The target is a bacterial protein containing a nucleotidyltransferase domain. Its binding site spans strands, helices and loops, and mixes acidic, basic, polar and hydrophobic side chains.

Target sequence: MTMLIQVDEHLATQEITPELLDYIVQKIVREINPQKIILFGSRARGDFRPDSDIDLFIVYDGEEPNRTVLRRLGHLLWGYPFGVDMIVNKPEQVRQNLEGRNPLYLYHIFQDGMVLYERR

The starting design is a 67-residue minibinder: PPYDEIIRMYMVDKENGDVDDQTLRIIAKSFGEKNGADADKLEAVLLKARDEDLSEEELQAELEALD

Co-folded model of the target and the binder:
Amino acid sequence: MTMLIQVDEHLATQEITPELLDYIVQKIVREINPQKIILFGSRARGDFRPDSDIDLFIVYDGEEPNRTVLRRLGHLLWGYPFGVDMIVNKPEQVRQNLEGRNPLYLYHIFQDGMVLYERR
Amino acid sequence: PPYDEIIRMYMVDKENGDVDDQTLRIIAKSFGEKNGADADKLEAVLLKARDEDLSEEELQAELEALD
């Protein structure tokens, strides 16, 4: 069985520019209508290397299971010359992790991160 | 090196059922980038901890062995 993958030529680049990030954000927004997208990791802190991954934290308040959402986003974004790592949380999961004082959430995502998109 | 932060990340995510491969990779990268540690080696330790159900003390020992 041959899997048909639609190549998006806007994503066929190794150069991670603000324009590429904005394009990725818009593609995610159209696909899943998230509540918020946060860039975190070295690219948010500014200490990245050219080959550093794009790390995205996505708050999704819709009805689909997070694993289904992540699979859909992977079909859109994985397999291109840049690396993307994504975490998808429901708003309740965000609250639980902050209340549990998860350092990934407290420091790496919400302190050091940069909000790329927030639904009004 | 104080491994408290990465152990806390792992233990909270484990309690929440969030120990898929991508989450563990992100935990290892986040700690490694902040602390100048080898993220690939950290990831391997976290995968071992999940797959072998290591205790917190066993996880700390594995992390310290990376030094």
């Amino acid at each position: 069985m041959t899997m048909l993958i639609q190549v998006d030529e806007h994503l066929a680049t190794q150069e991670i520019t603000p324009e590429l990030l904005d394009y990725i954000v818009q593609k995610i927004v159209r696909e899943i209508n998230p509540q918020k997208i946060i860039l975190f990791g070295s690219r948010a802190r500014g200490d990245f290397r050219p080959d550093s991954d794009i790390d995205l934290f996505i708050v999704y308040d819709g009805e689909e299971p997070n694993r289904t959402v992540l699979r859909r986003l992977g079909h859109l974004l994985w397999g291109y010359p840049f690396g993307v790592d994504m975490i998808v949380n429901k708003p309740e999961q965000v609250r639980q992790n902050l209340e549990g004082r998860n350092p990934l959430y407290l420091y790496h995502i919400f302190q050091d991160g940069m909000v790329l998109y927030e639904r009004r | 090196p104080p491994y408290d932060e990465i152990i806390r990340m792992y233990m909270v995510d484990k309690e929440n059922g969030d120990v898929d491969d991508q989450t563990l990779r992100i935990i290892a990268k986040s700690f490694g980038e902040k602390n100048g540690a080898d993220a690939d080696k950290l990831e391997a330790v976290l995968l071992k901890a999940r797959d072998e159900d290591l205790s917190e003390e066993e996880l700390q020992a594995e992390l310290e062995a990376l030094d």

The binder's first helix lies along target residues N97 to L104, while its second crosses target F40, I87 and an acidic cluster of D53, D55 and D85. All structures and binding changes described here are computed predictions, not laboratory observations. Each mutant is made from the incumbent, the best binder so far, and compared with it.

Which binds the target more strongly, I27→D/S30→A/F31→M or the starting design? The starting design is predicted to, by far. In its second helix, S30 rests against target H108, I27 grazes target L104, and F31 makes no lasting target contact. The mutant has no reliable pose to inspect. A charge replacing hydrophobic I27 could disturb the interface or the binder's fold, but the mutations cannot be judged separately.

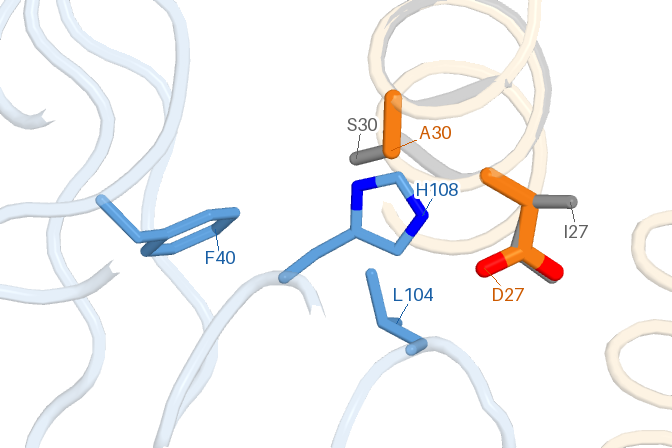
S30→A and I27→D are laid onto the starting pose near target F40, L104 and H108, with old side chains gray, new ones orange and target residues blue. Each close-up shows one of several predicted models, with close polar atoms joined by dashes; the discussion ignores those that don't recur across predictions.

What binding outcome is expected for D13→K/Q22→W/E33→K? Binding is likely to be severely impaired. In the incumbent, D13 hydrogen-bonds to target N102, Q22 touches target W78 and hydrogen-bonds to D85, and E33 forms a salt bridge with target R45. The mutant cannot be placed with confidence, though lysine facing that arginine is one plausible liability.

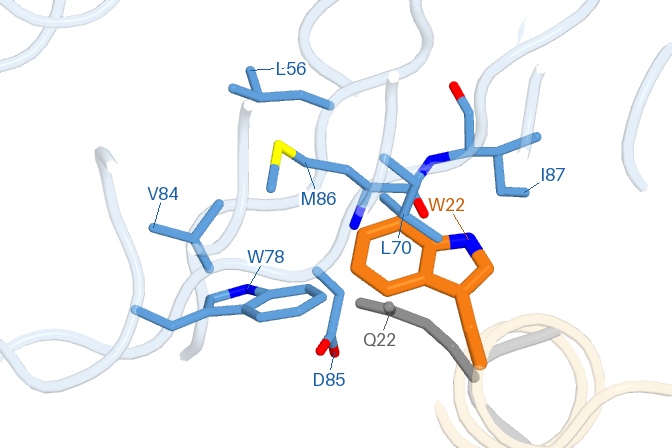
Q22→W is overlaid on the starting pose among target L70, W78, D85 and M86.

Should D18→E/E33→I keep, gain or lose binding? It is predicted to lose a great deal. Binder D18, in the loop between the first two helices, only brushes target Q93 and N97, whereas E33 pairs with target R45. No dependable pose emerges. Removing the charge at 33 seems a likelier cause than lengthening the loop's acid, although either could contribute.

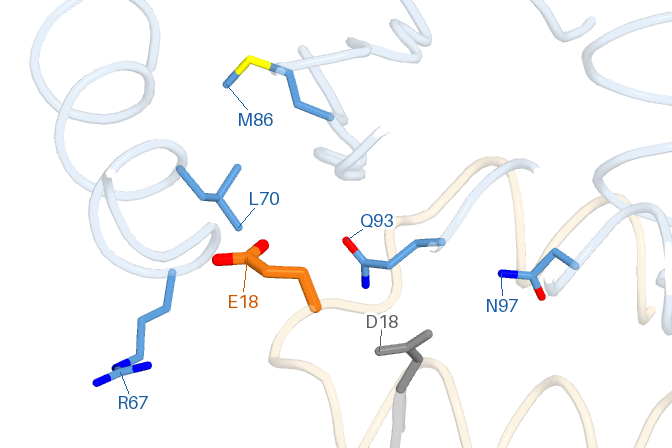
D18→E is superimposed on the starting pose, with target R67, L70, Q93 and N97.

How does N16→F/E33→I/K34→H change affinity? It lowers the predicted affinity and leaves the pose uncertain. Binder N16, in the first helix, hydrogen-bonds to target N97, and binder K34 leans on target H108. A phenylalanine side chain cannot supply that hydrogen bond, nor can isoleucine bridge to target R45, so lost polar pairing may explain the decline.

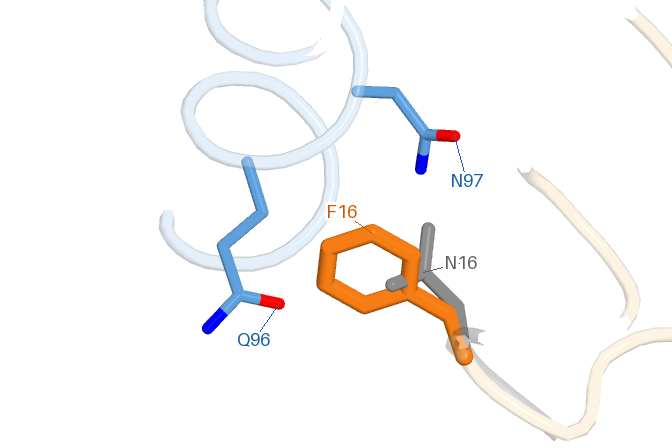
N16→F is set on the starting pose beside target Q96 and N97.

Is it true that I26→T would leave binding unaffected? No, binding is predicted to drop. Binder I26, in the second helix, nestles against target F40, D85, M86, I87 and L104. The mutant yields no trustworthy pose, but threonine is smaller and more polar, and presumably covers this largely hydrophobic patch less well.

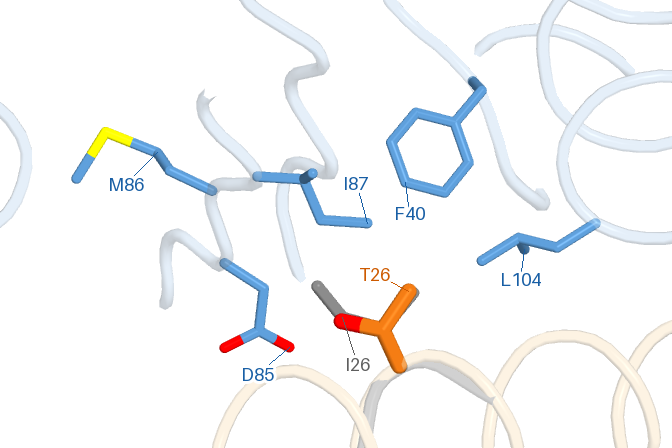
I26→T is laid onto the starting pose amid target F40, D85, M86, I87 and L104.

Which is the stronger binder, M9→K/S30→A or the incumbent? The incumbent, by a wide predicted margin. Its M9 extends from the first helix onto target P103 and L104, and its S30 meets target H108. Putting a charge against proline and leucine is probably costly, but the mutant's placement is unresolved and the alanine may share the blame.

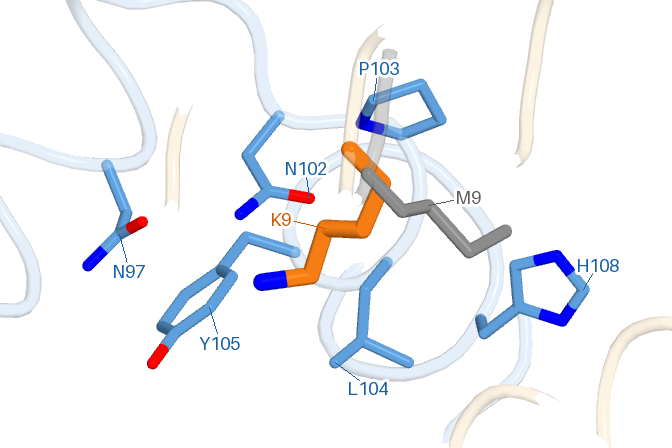
M9→K is overlaid on the starting pose near target N102, P103, L104 and H108.

What should be expected of P2→K/Q22→R? Predicted binding improves, and this mutant becomes the incumbent. Binder position 2 has no steady target contact before or after. At 22, glutamine's contacts with target W78 and D85 give way to arginine lying against L70 and hydrogen-bonding to the M86 backbone. Elsewhere, binder K34 gains a salt bridge to target D112, while binder I26 loses touch with target D85 and L104. Arginine's reach or the added positive charge may help, but neither mutation is tested alone.

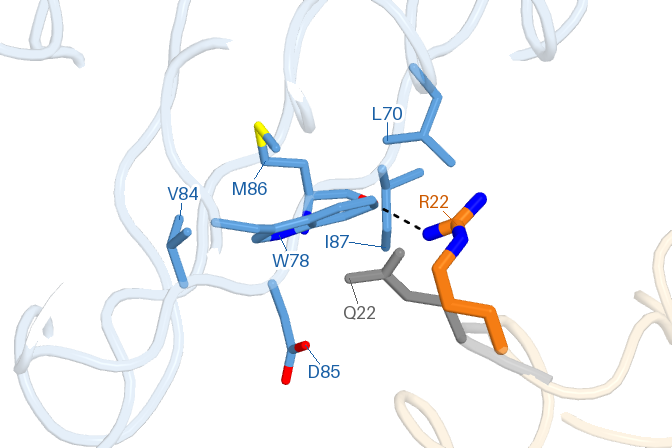
Q22→R is shown with target L70, W78, D85 and M86.

Is D13→S likely to keep, gain or lose binding? It is predicted to gain greatly, and is carried forward. Serine retains this first-helix position's hydrogen bond to target N102. Around it, binder R8 gains a hydrogen bond to the target R101 backbone, V12 settles against target G100, and D18 hydrogen-bonds to target Q93, although R22 loses its bond to target M86. A smaller, uncharged side chain may let the helix seat more closely.

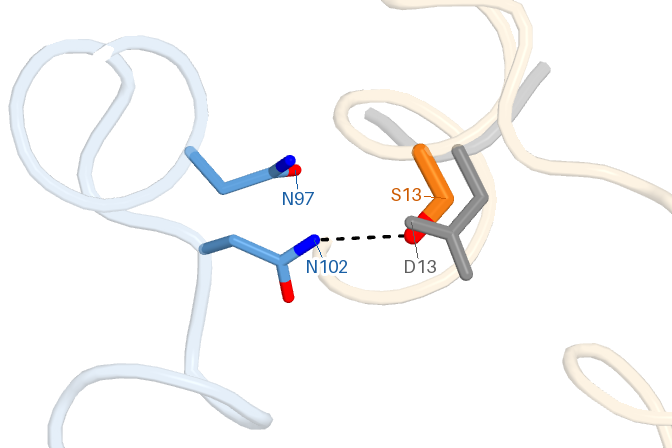
D13→S appears beside target N97 and N102.

What does R8→Q/D18→N/R22→Q do to affinity? It leaves the computed affinity about the same, so the incumbent stays. Binder Q8 keeps arginine's contacts with target R101 and P103 but loses the G100 backbone bond. Binder N18 bonds to target Q93, where aspartate also reaches N97. Binder R22, which by now touches target L70 and W78 and bridges to D85, gives way to a glutamine hydrogen-bonded to D85. Gains elsewhere, including a salt bridge from binder R25 to target D53, may offset the losses.

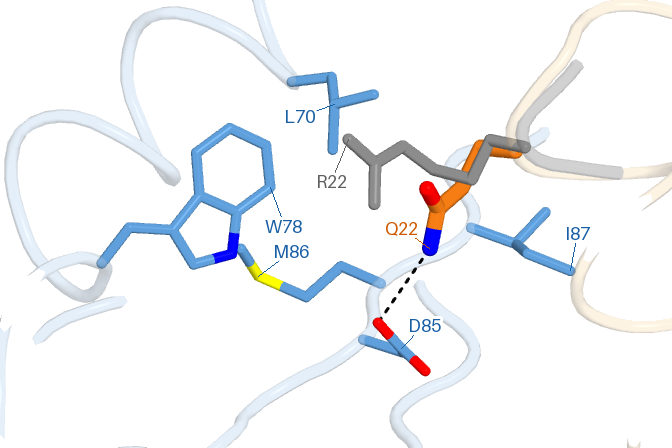
R22→Q is drawn with target L70, W78, D85, M86 and I87.

Would R22→F/I27→V leave binding untouched? No, modelled binding falls. Phenylalanine still lies against target L70 and W78 but cannot form arginine's salt bridge with D85, while valine, like isoleucine, only skims target L104. This suggests that binder position 22 benefits from a polar tip, though an effect of valine on the helix is not excluded.

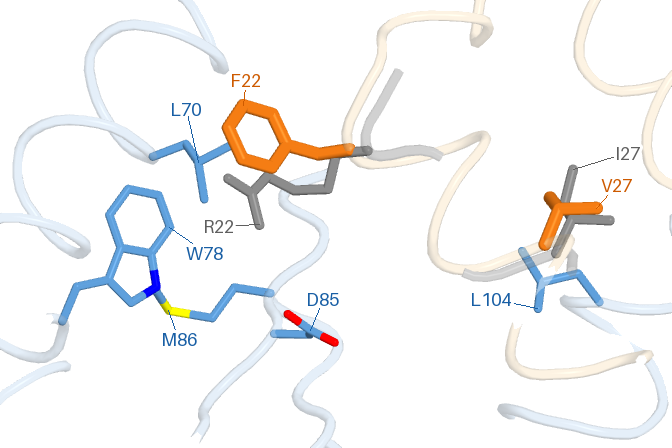
R22→F and I27→V are shown with target L70, W78, D85 and L104.

Which holds the target more tightly, E33→H or the incumbent? The incumbent is predicted to be far stronger. Histidine rests against target R45 and hydrogen-bonds to it and to D47, but glutamate's salt bridge is gone. Although binder E33 sits near the like charge of target D55, its attraction to R45 appears to be worth more than these new contacts.

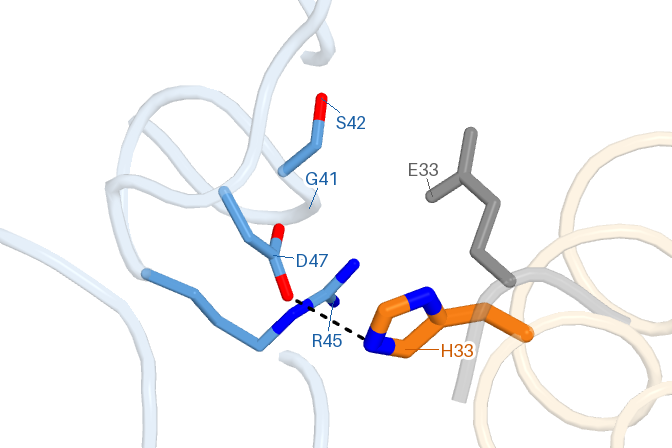
E33→H is pictured among target G41, S42, R45 and D47.

What is the expected outcome of E33→A? Binding is likely impaired. Alanine scarcely reaches target R45, and binder R22 also slips off target L70. The missing negative charge is again the natural explanation. The loss is milder than with histidine, perhaps because alanine brings no bulky ring to accommodate.

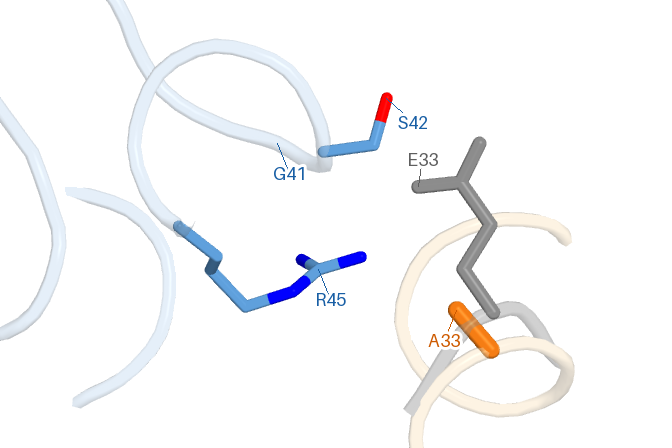
E33→A is shown next to target G41, S42 and R45.

Does K29→R/S30→N/E33→L stand to keep, gain or lose binding? A large loss is predicted, with no credible pose. The incumbent's K29 forms salt bridges with target D53, D55 and D85, and arginine keeps the charge but alters its geometry. Asparagine adds bulk by target H108, and leucine cannot pair with target R45. The last fits the earlier losses at 33, but its share is unknown.

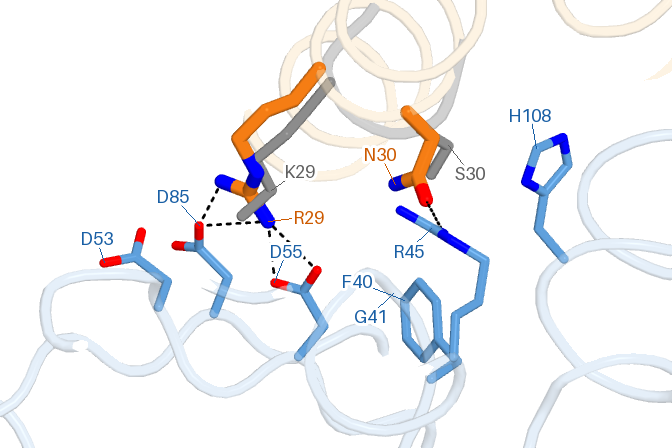
K29→R and S30→N appear with target R45, D53, D55, D85 and H108.

How does affinity respond to N16→Q/I26→W/E33→Q? It is predicted to fall sharply. In the incumbent, N16 meets target Q96 and N97, and I26 fits against target F40, D85 and I87. Tryptophan may be too large for that space, and glutamine at 33 removes the charge facing target R45. With the mutant's pose in doubt, both explanations are tentative.

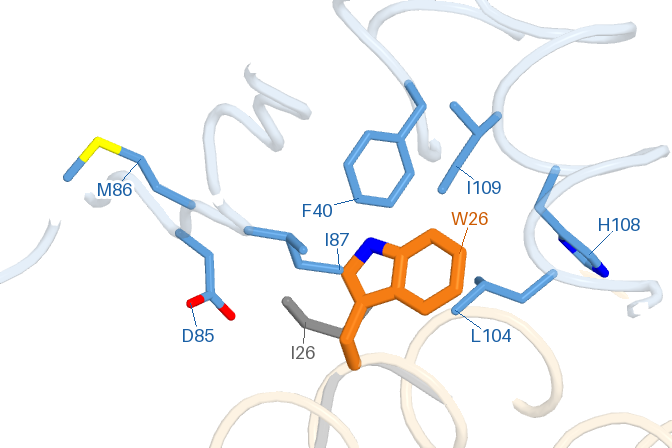
I26→W is laid onto the incumbent's pose among target F40, D85, I87 and L104.

Is binding indifferent to R8→M/E33→S? No, it is predicted to weaken. Methionine lies against target R101 and P103 but gives up arginine's hydrogen bonds to the G100 and R101 backbone. Serine offers target R45 a hydrogen bond in place of a salt bridge. Each mutation trades a charged side chain for a neutral one, and either could account for the drop.

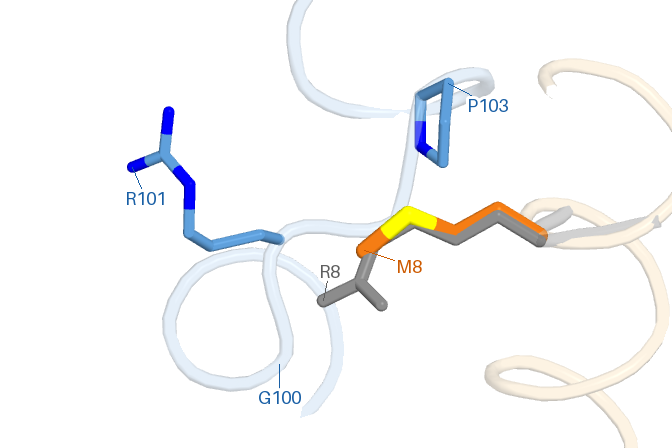
R8→M is drawn beside target G100, R101 and P103.

Which binds more strongly, P1→H/D18→N/R22→Q or the incumbent? The mutant is predicted to be stronger and takes over. Binder position 1 has no lasting target contact in either form, and N18 keeps the hydrogen bond to target N97 but not to Q93. Binder Q22 gives up the salt bridge to target D85, yet fits against L70, W78 and D85 and hydrogen-bonds to D85 and the M86 backbone. Binder R25 gains a salt bridge to target D53. The same mutations at 18 and 22 bring no net gain alongside R8→Q, which suggests that R8 matters, though H1 could also contribute.

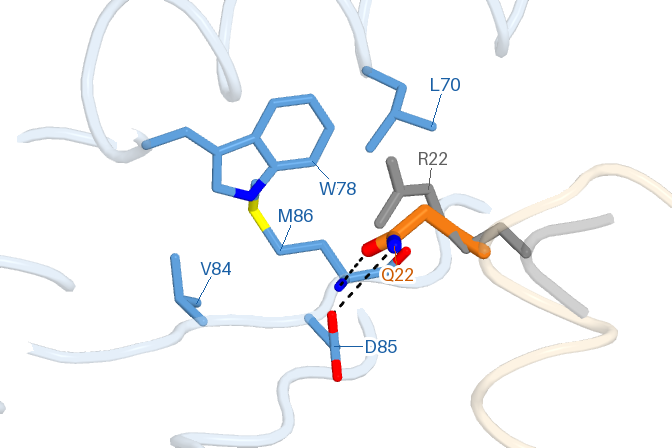
R22→Q is shown among target L70, W78, V84, D85 and M86.

What outcome is likely for D20→E/R25→F/S30→N? Predicted binding is badly impaired. In the second helix, phenylalanine merely rests on target D85, where R25 bridges to D53 and D85. Binder position 30 swaps contact with target H108 for a hydrogen bond to R45, and loop position 20 shifts its faint touch from target L70 to R67. Binder Q22 also leaves target L70 and W78. Losing a positive charge at the acidic cluster is a likely cause, though not an isolated one.

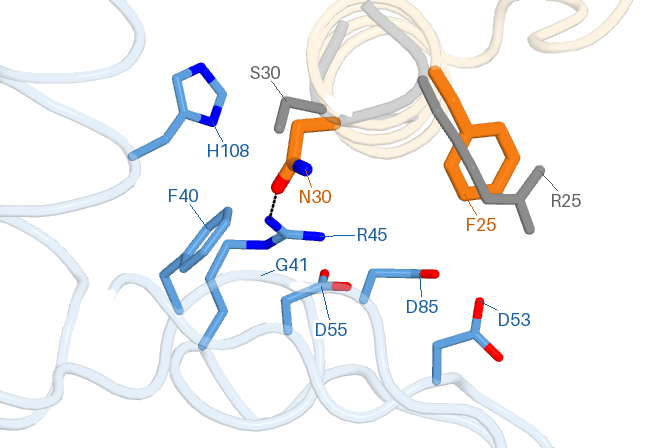
S30→N and R25→F are pictured with target R45, D53, D85 and H108.

Is E5→Y/R25→H expected to keep, gain or lose binding? It is expected to lose heavily. Binder E5, in the first helix, lies against target P103 and hydrogen-bonds to H108, whereas tyrosine hardly meets P103. Histidine at 25 hydrogen-bonds to target D85 but lacks arginine's salt bridges, and binder Q22 loses its bond to target M86. This again points to the charge at 25, although the tyrosine may also cost something.

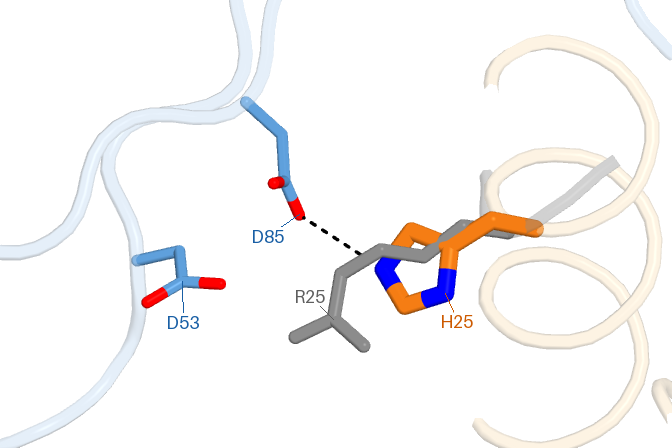
R25→H appears beside target D53 and D85.

The best design overall carries P1→H/P2→K/D13→S/D18→N, with glutamine restored at 22. It has a confidently modelled interface and is predicted to bind far better than the start.

Its sequence is: HKYDEIIRMYMVSKENGNVDDQTLRIIAKSFGEKNGADADKLEAVLLKARDEDLSEEELQAELEALD

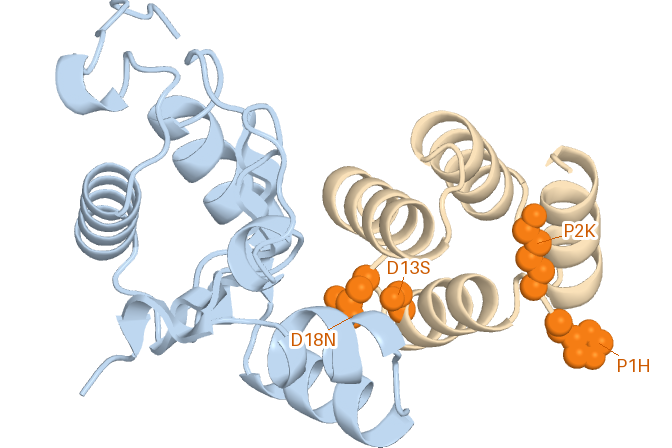
The whole final complex is shown with the target pale blue, the binder pale orange and the side chains that differ from the start as orange spheres.

For this target, the predictions favor a second helix that matches the site's charges: positive R25 and K29 toward the target's acidic cluster, and negative E33 toward target R45. Of these, only E33 is tested alone. Binder position 26 suits a medium-sized hydrophobic side chain against target F40, I87 and L104. Position 22 suits a long hydrogen-bond donor, glutamine or arginine, that can lie along target L70 and W78 and still reach D85.

On the first helix, the predictions favor arginine at 8 for the target's G100 and R101 backbone, methionine at 9 against target P103 and L104, and, most clearly, a small neutral serine at 13 facing target N102. Polar side chains at 16 and 18 engage target N97. The changes to avoid are removing the charge at 33 and making 26 small and polar. Combined mutations also warn against neutralizing 25, placing a charge at 9 or 27, and putting an aromatic ring at 22 or 26.